A nanobody against a Burkholderiales helix-turn-helix protein

Our starting design is a nanobody that sits against a helix-turn-helix domain-containing protein from Burkholderiales, making most of its contacts through CDR2. Every structure and every effect on binding here comes from a computer model's assessment of the interface, with nothing measured.

The target: MANGRRGRSKRDLSREPGGFVAMPWLVMDSTAYLNLSHTARSLLLELARQLRPDNNGQLLASRAHLLKRGWRSADVIDRAKRELLNSELIVETVKGHRPNKASWFAVTWRLLDHHPSYDAGVQSTFRRGAYSQIQNAALSPSDGPKSI

The starting nanobody: QVQLVESGGGLVQAGGSLRLACIASGRTSDIYRMAWFRQAPGKEREFVAAIAWVGNFAYYGESVKGRFTISRDNAKNTVYLQMNRLKPEDTAVYFCAAIVTPTAPYDDPDSVSFWGQGTQVTVSS

The two are predicted to dock like this:
């Protein structure tokens, strides 16, 4: 073998080894994303960090998981989750309950991966691209003559 | 547990504007989203617009996008629908809706938890 690394997949030496989080520009430029608080954007990044080719629908945002990621406040986590759900950037695929069942989530910029444990109706109501429907609520343009 | 009262309907010429208001009372802290639906004679109830109760997120039906604007004032527990460039096709009874289920679709009448009484909007040509 003339070059041991030549027998492997081509690699991009301009970046750190390992994986990366792929955030489409269309997502990052969307009204849904731009209207998120900085905390909710951070939670979205934590969910996207978990993505693998086959697990969209099994992402975790439980307090137990996020404590290991440096999150502290249940109230902060709960508000960030509510923002993400309202933005349609994520959907809840399994509703959790205390003490032993965590909720599962999917991001909406990818297809939902199949899983037998999703709550009823999740498979049929999931919409890839759902976040693209979001508009500004408080800053929507008026047809009136008033200047900005 | 949530009561909704609409106002602002009426008769207007095509190209005109109206502003609907919906005042929510009762357990308004349970509200996840507020919405407007409409029903023309002989037709099913159709989604018009929705707004998240927390955060800056609004949703519009394709036929009203760019013409209608939904807004809210949480201090007054009120949602507004500003309807501009009205067309005869916009003639309908407009219903305010509250959704208290966090993951319920905003555009499905069957997901609505509480309805208002409706207010008539008539657009003459």

We number residues sequentially along each chain, without an antibody scheme. In CDR2, Phe57 nestles among the target's Ala32, Asn35, Leu36, Glu83, Asn86, Ser87 and Ile134, while neighbouring Asn56 and Ala58 hydrogen bond to a target loop at Ala137 and Gln135, respectively. In CDR1, Tyr32 leans on the target's Arg82 and Arg33 forms a salt bridge with its Glu88. CDR3 meets the target's Glu92 through Thr103. This design is our first running best.

We begin with Ile31Met and Arg33Asn, both in CDR1, and the variant scores far below the start. Ile31 had a backbone hydrogen bond to the target's Arg82, and Arg33 had its salt bridge, which a short, neutral asparagine cannot reproduce. That is a plausible cause, but the mutations come together and the model cannot place the variant reliably.

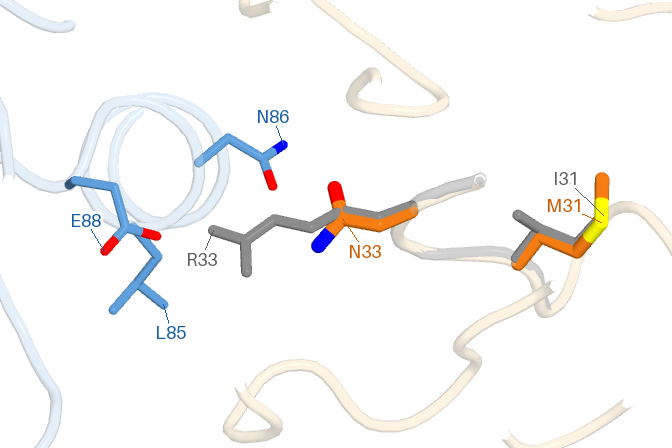
Arg33Asn and Ile31Met overlaid on the earlier pose near the target's Leu85, Asn86 and Glu88, with old side chains gray, new ones orange and target residues blue. These views use one predicted model apiece and draw its polar contacts as dashes; the text counts only contacts that most of the models share.

Next come Ile31Gly and, in CDR3, Tyr106Leu, which together are predicted to impair binding severely. Glycine keeps the backbone that bonded to the target's Arg82 but may loosen the loop, and Tyr106 only grazed the target's Glu88 and Gln133. With no dependable pose, the contacts do not explain so large a drop.

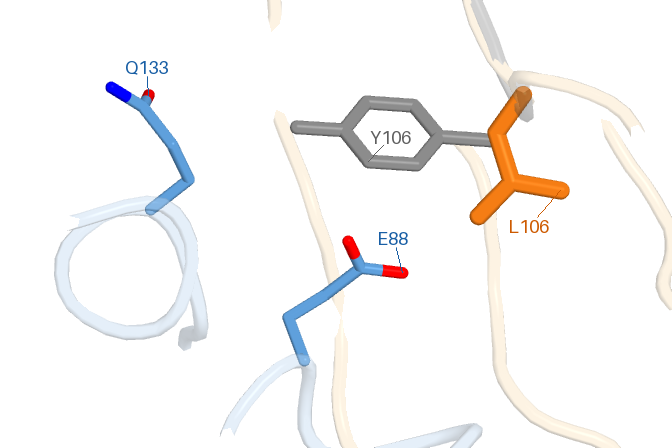
Tyr106Leu overlaid on the earlier pose, beside the target's Glu88 and Gln133.

Round three tries Tyr59Phe in CDR2, and it outperforms the start in silico. The tyrosine hydrogen bonded to the backbone of the target's Asn86 and rested against Ile134. Phenylalanine gives up that bond, keeps Ile134 and adds contact with Glu88, while the binder's Asp107 gains a salt bridge to the target's Arg127. The ring apparently matters more here than the hydroxyl. We carry Phe59 forward.

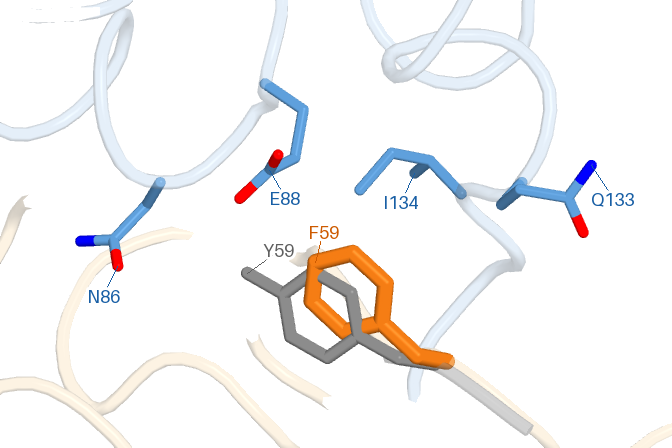
Tyr59Phe with the target's Asn86, Glu88, Gln133 and Ile134.

Arg33Ile with Phe57His falls far below the running best in score. Isoleucine has no charge to offer the target's Glu88, and histidine puts a smaller, more polar ring into the pocket that Phe57 filled. Either could be costly, and the model finds no convincing placement that would help us separate them.

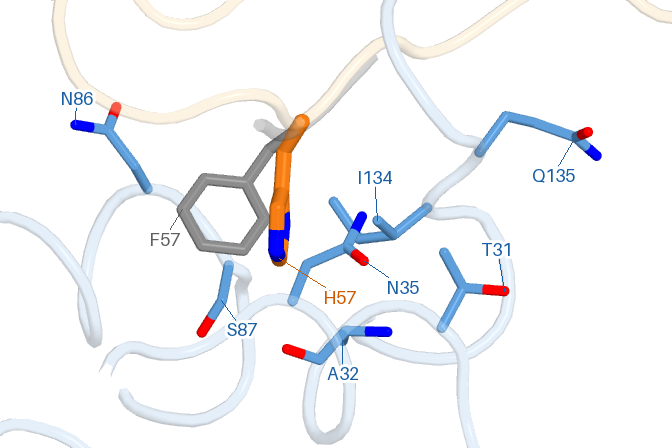
Phe57His overlaid on the earlier pose, among the target's Ala32, Asn35, Asn86, Ser87 and Ile134.

In round five, Tyr32Phe in CDR1 is predicted to improve binding. Tyrosine touched only the target's Arg82, whereas phenylalanine also reaches Leu85 and Asn86 and makes a backbone hydrogen bond to Asn86. Shedding the hydroxyl may let the ring settle closer to this helix. That seems to outweigh two losses, the bond from the binder's Val54 to the target's Asn86 and the contact of Thr103 with Glu92. Phe32 joins the running best.

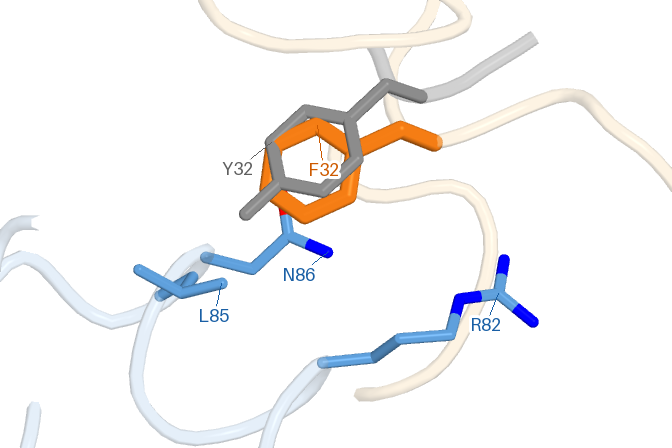
Tyr32Phe beside the target's Arg82, Leu85 and Asn86.

Phe32Tyr, paired with Ser113Asp in CDR3, underperforms in silico. The restored tyrosine again touches only the target's Arg82, and the binder's Val54 recovers its bond to the target's Asn86. Position 113 makes no lasting contact with either side chain. The previous round points to the tyrosine as the likely cause, though the aspartate may contribute.

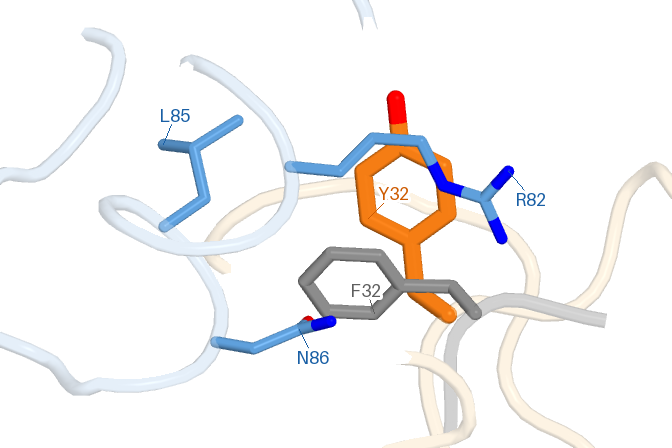
Phe32Tyr beside the target's Arg82, Leu85 and Asn86.

Round seven makes two CDR3 mutations, Ala104Gln and Tyr106Arg, and scores above the running best. Where tyrosine merely brushed the surface, Arg106 lies against the target's Glu88 and forms a salt bridge with it, despite coming near the like charge of the target's Arg127. Position 104 has no steady contact before or after, and the binder's Phe59 loses touch with Glu88. The new charge pairing is an appealing explanation, but neither mutation is tested alone. We keep both.

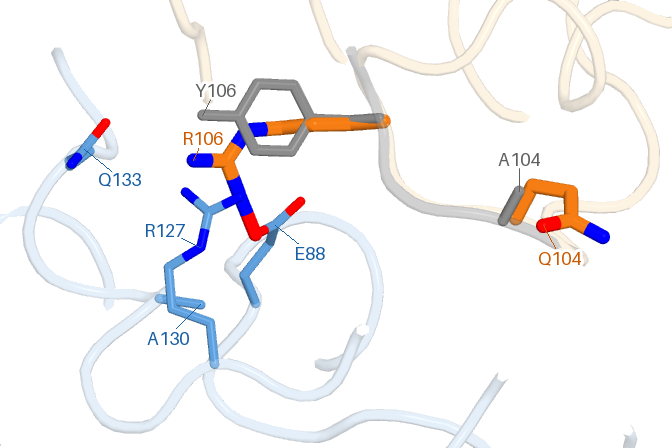
Tyr106Arg and Ala104Gln with the target's Glu88, Arg127, Ala130 and Gln133.

Phe32Leu together with Pro105Ala in CDR3 is predicted to impair binding. Leucine keeps the target's Arg82 and the backbone bond to Asn86, but no longer lies against Leu85 or Asn86. Alanine gives up the proline's contact with the target's Thr125. New contacts from the binder's Val54, Pro102 and Gln104 apparently do not compensate. This fits a preference for a flat, nonpolar ring at 32, although either mutation could be responsible.

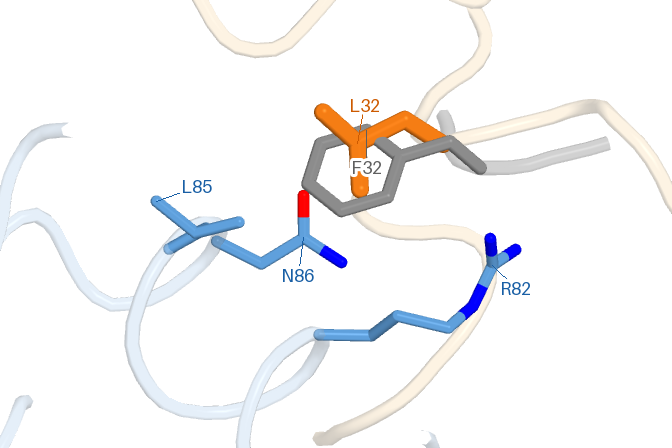
Phe32Leu beside the target's Arg82, Leu85 and Asn86.

With Ser29Ile in CDR1 and Asn56Leu in CDR2, the design underperforms by a wide margin in silico. Ser29 only skimmed the target's Arg82, but Asn56 was hydrogen bonded to the target's Asn35, Asn136 and Ala137. Leucine has a similar shape and no amide, so it cannot make the side-chain bonds. This is only a suspicion, since two residues change and the variant's pose is uncertain.

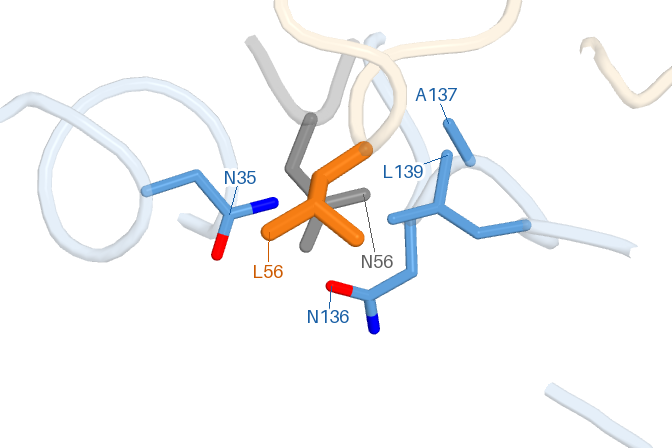
Asn56Leu overlaid on the earlier pose, near the target's Asn35, Asn136, Ala137 and Leu139.

Round ten tests Pro105Phe, which scores about level with the running best. The proline's contact with the target's Thr125 disappears and the new ring finds no steady partner. Meanwhile Ile70, in the binder's framework, gains a backbone hydrogen bond with the target's Ala138. The changes may simply balance, and we keep the proline.

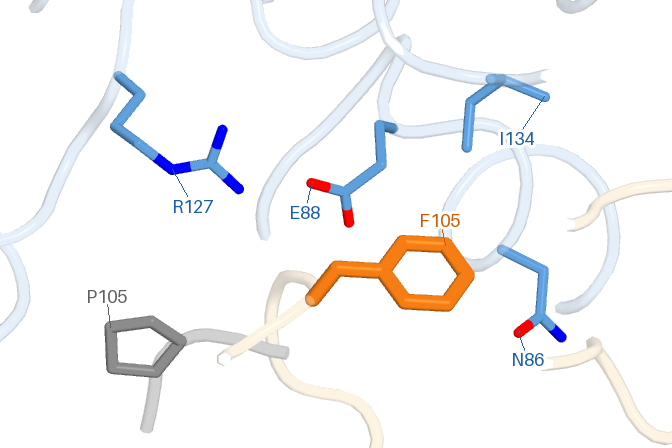
Pro105Phe, with the old binder overlaid on the new pose, near the target's Asn86, Glu88, Arg127 and Ile134.

Thr103Ala in CDR3 leaves predicted binding essentially unchanged. The threonine has already lost its contact with the target, and alanine makes none, so there is probably little at stake. The binder's Gln104 picks up a hydrogen bond to the target's Glu88 without evident benefit. The running best stands.

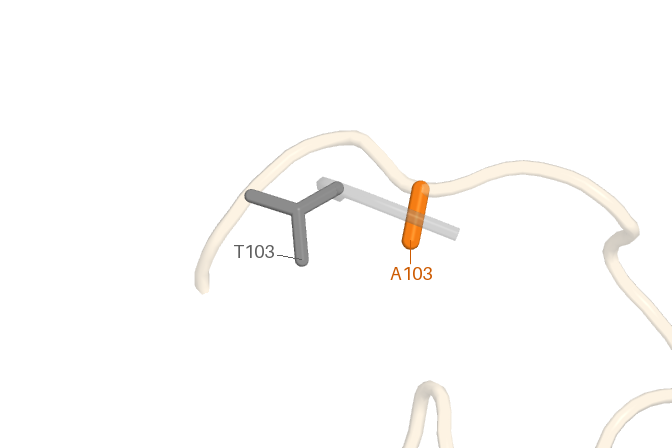
Thr103Ala, with no target residue close enough to be drawn.

Round twelve combines Ala52Gly in CDR2 with Pro105Phe and outperforms the running best in silico. Alanine pressed against the target's Asn86, glycine hardly reaches it, and the pose shifts. Phe105 trades the proline's Thr125 contact for a backbone hydrogen bond to the target's Glu88. The binder's Val54 now rests on the target's Arg79 and Arg82, and Phe59 regains Glu88, while Asn56 sits less snugly against Asn136 and Ala137 but keeps its hydrogen bonds.

Because Pro105Phe alone makes no real difference, the glycine seems to tip the balance, perhaps by making room for the binder to reseat. Whether it needs Phe105 to do so is untested. Both are carried forward.

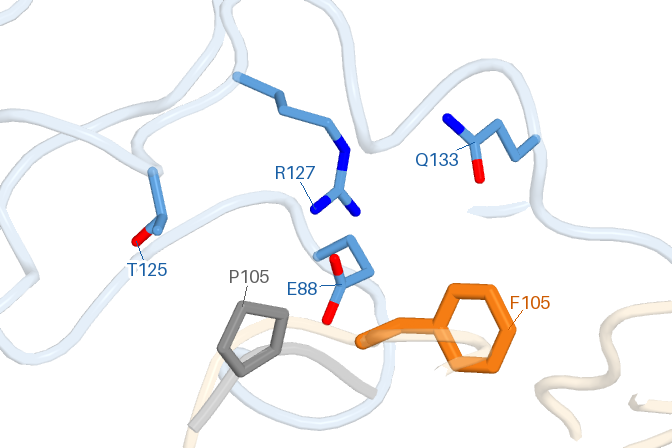
Pro105Phe with the target's Glu88, Thr125, Arg127 and Gln133.

Asn56Ile, on its own, scores below the new running best. Isoleucine stays against the target's Asn35, keeps the backbone bond to it and adds contact with Leu139. It also bonds to Ala137 through its backbone, but the asparagine's side-chain bonds to Asn136 and Ala137 are gone. Taken with the earlier leucine, this suggests that nonpolar contact here is a poor substitute for the amide.

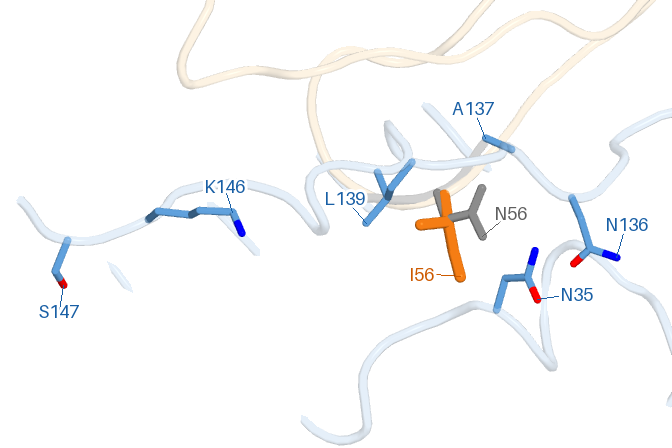
Asn56Ile among the target's Asn35, Asn136, Ala137 and Leu139.

Phe59Trp is predicted to impair binding. Phenylalanine lay against the target's Glu88 and Ile134, and tryptophan leaves both for Gln133. The binder's Arg106 gains a hydrogen bond to the target's Thr125, seemingly too little to make up for it. Since tyrosine also scored below phenylalanine, the site appears to suit a plain ring with no extra bulk or polar group.

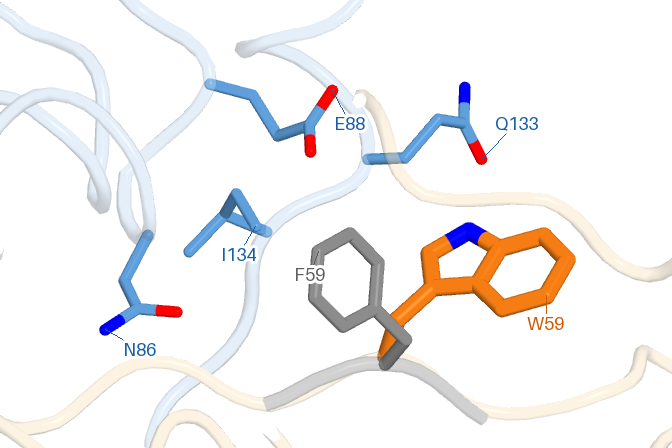
Phe59Trp with the target's Asn86, Glu88, Gln133 and Ile134.

Arg33Lys with Gly55Ser in CDR2 scores far below the running best, and the model cannot settle on how it sits. Lysine keeps the positive charge but lacks the reach and forked hydrogen bonding that arginine offered the target's Glu88. Gly55 lay just at the edge of the target's Arg79, and serine could crowd that spot or strain the loop. We cannot tell which matters more.

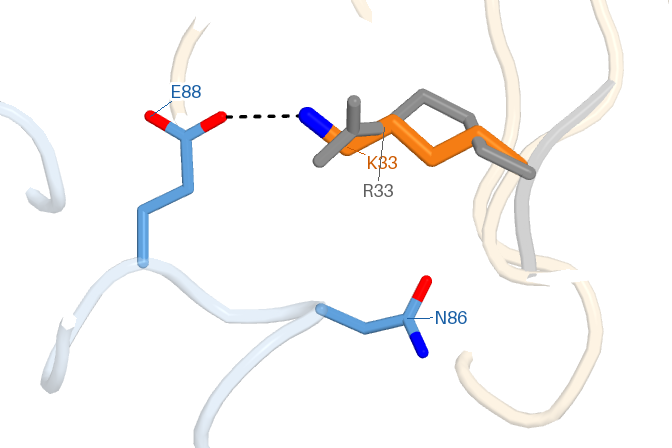
Arg33Lys overlaid on the earlier pose, beside the target's Asn86 and Glu88.

Arg33Met alone is predicted to impair binding drastically. Methionine is long and flexible but uncharged, so the salt bridge to the target's Glu88 vanishes, leaving only a faint touch on Asn86. The binder's Val54 and Phe59 gain contacts with the target's Glu83 and Gln133, which do not rescue it. This round isolates position 33 and gives our clearest evidence that the salt bridge anchors the modelled complex.

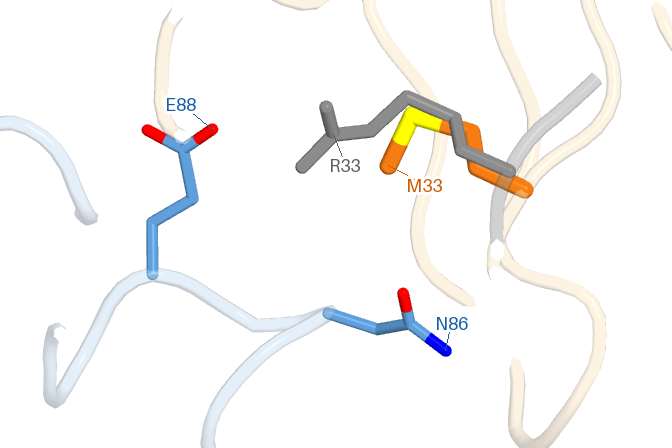
Arg33Met beside the target's Asn86 and Glu88.

The best design overall is the one from round twelve, carrying Tyr32Phe, Ala52Gly, Tyr59Phe, Ala104Gln, Pro105Phe and Tyr106Arg. It far outperforms the start in silico, and its interface is predicted with confidence.

Its sequence: QVQLVESGGGLVQAGGSLRLACIASGRTSDIFRMAWFRQAPGKEREFVAAIGWVGNFAFYGESVKGRFTISRDNAKNTVYLQMNRLKPEDTAVYFCAAIVTPTQFRDDPDSVSFWGQGTQVTVSS

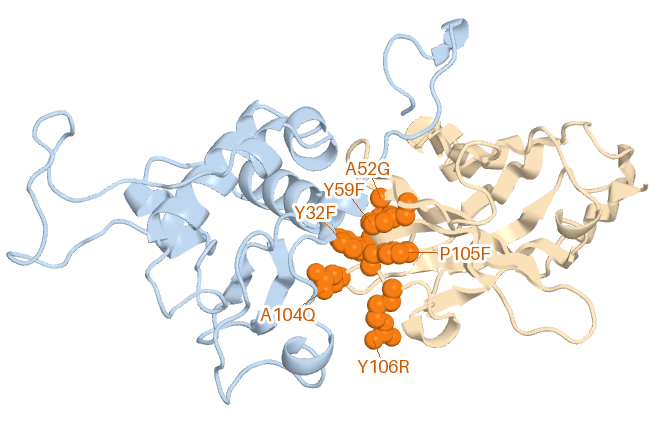
The whole final complex, with the target pale blue, the binder pale orange and side chains that differ from the start as orange spheres.

So what does this target want from a binder? Above all, the predictions favor arginine at binder position 33, paired with the target's Glu88. They favor phenylalanine at 32, against the target's Leu85 and Asn86, and at 59, against its Glu88 and Ile134. At 56 they favor asparagine, whose amide bonds to the target's loop at Asn136 and Ala137. Phe57 fills the main pocket and looks worth keeping, though it is never changed alone, and backbone bonds from the binder's Ala58 and Ile70 hold the target's Gln135 and Ala138.

Glycine at 52 is favored in the company of Phe105. Gln104 and Arg106 are favored as a pair, and in the final pose it is Gln104 that lies against the target's Glu88, Val91 and Arg127. Position 103 tolerates alanine. The predictions argue against replacing Arg33, adding a hydroxyl to the ring at 32 or 59, enlarging the ring at 59, or putting a nonpolar side chain in place of Asn56.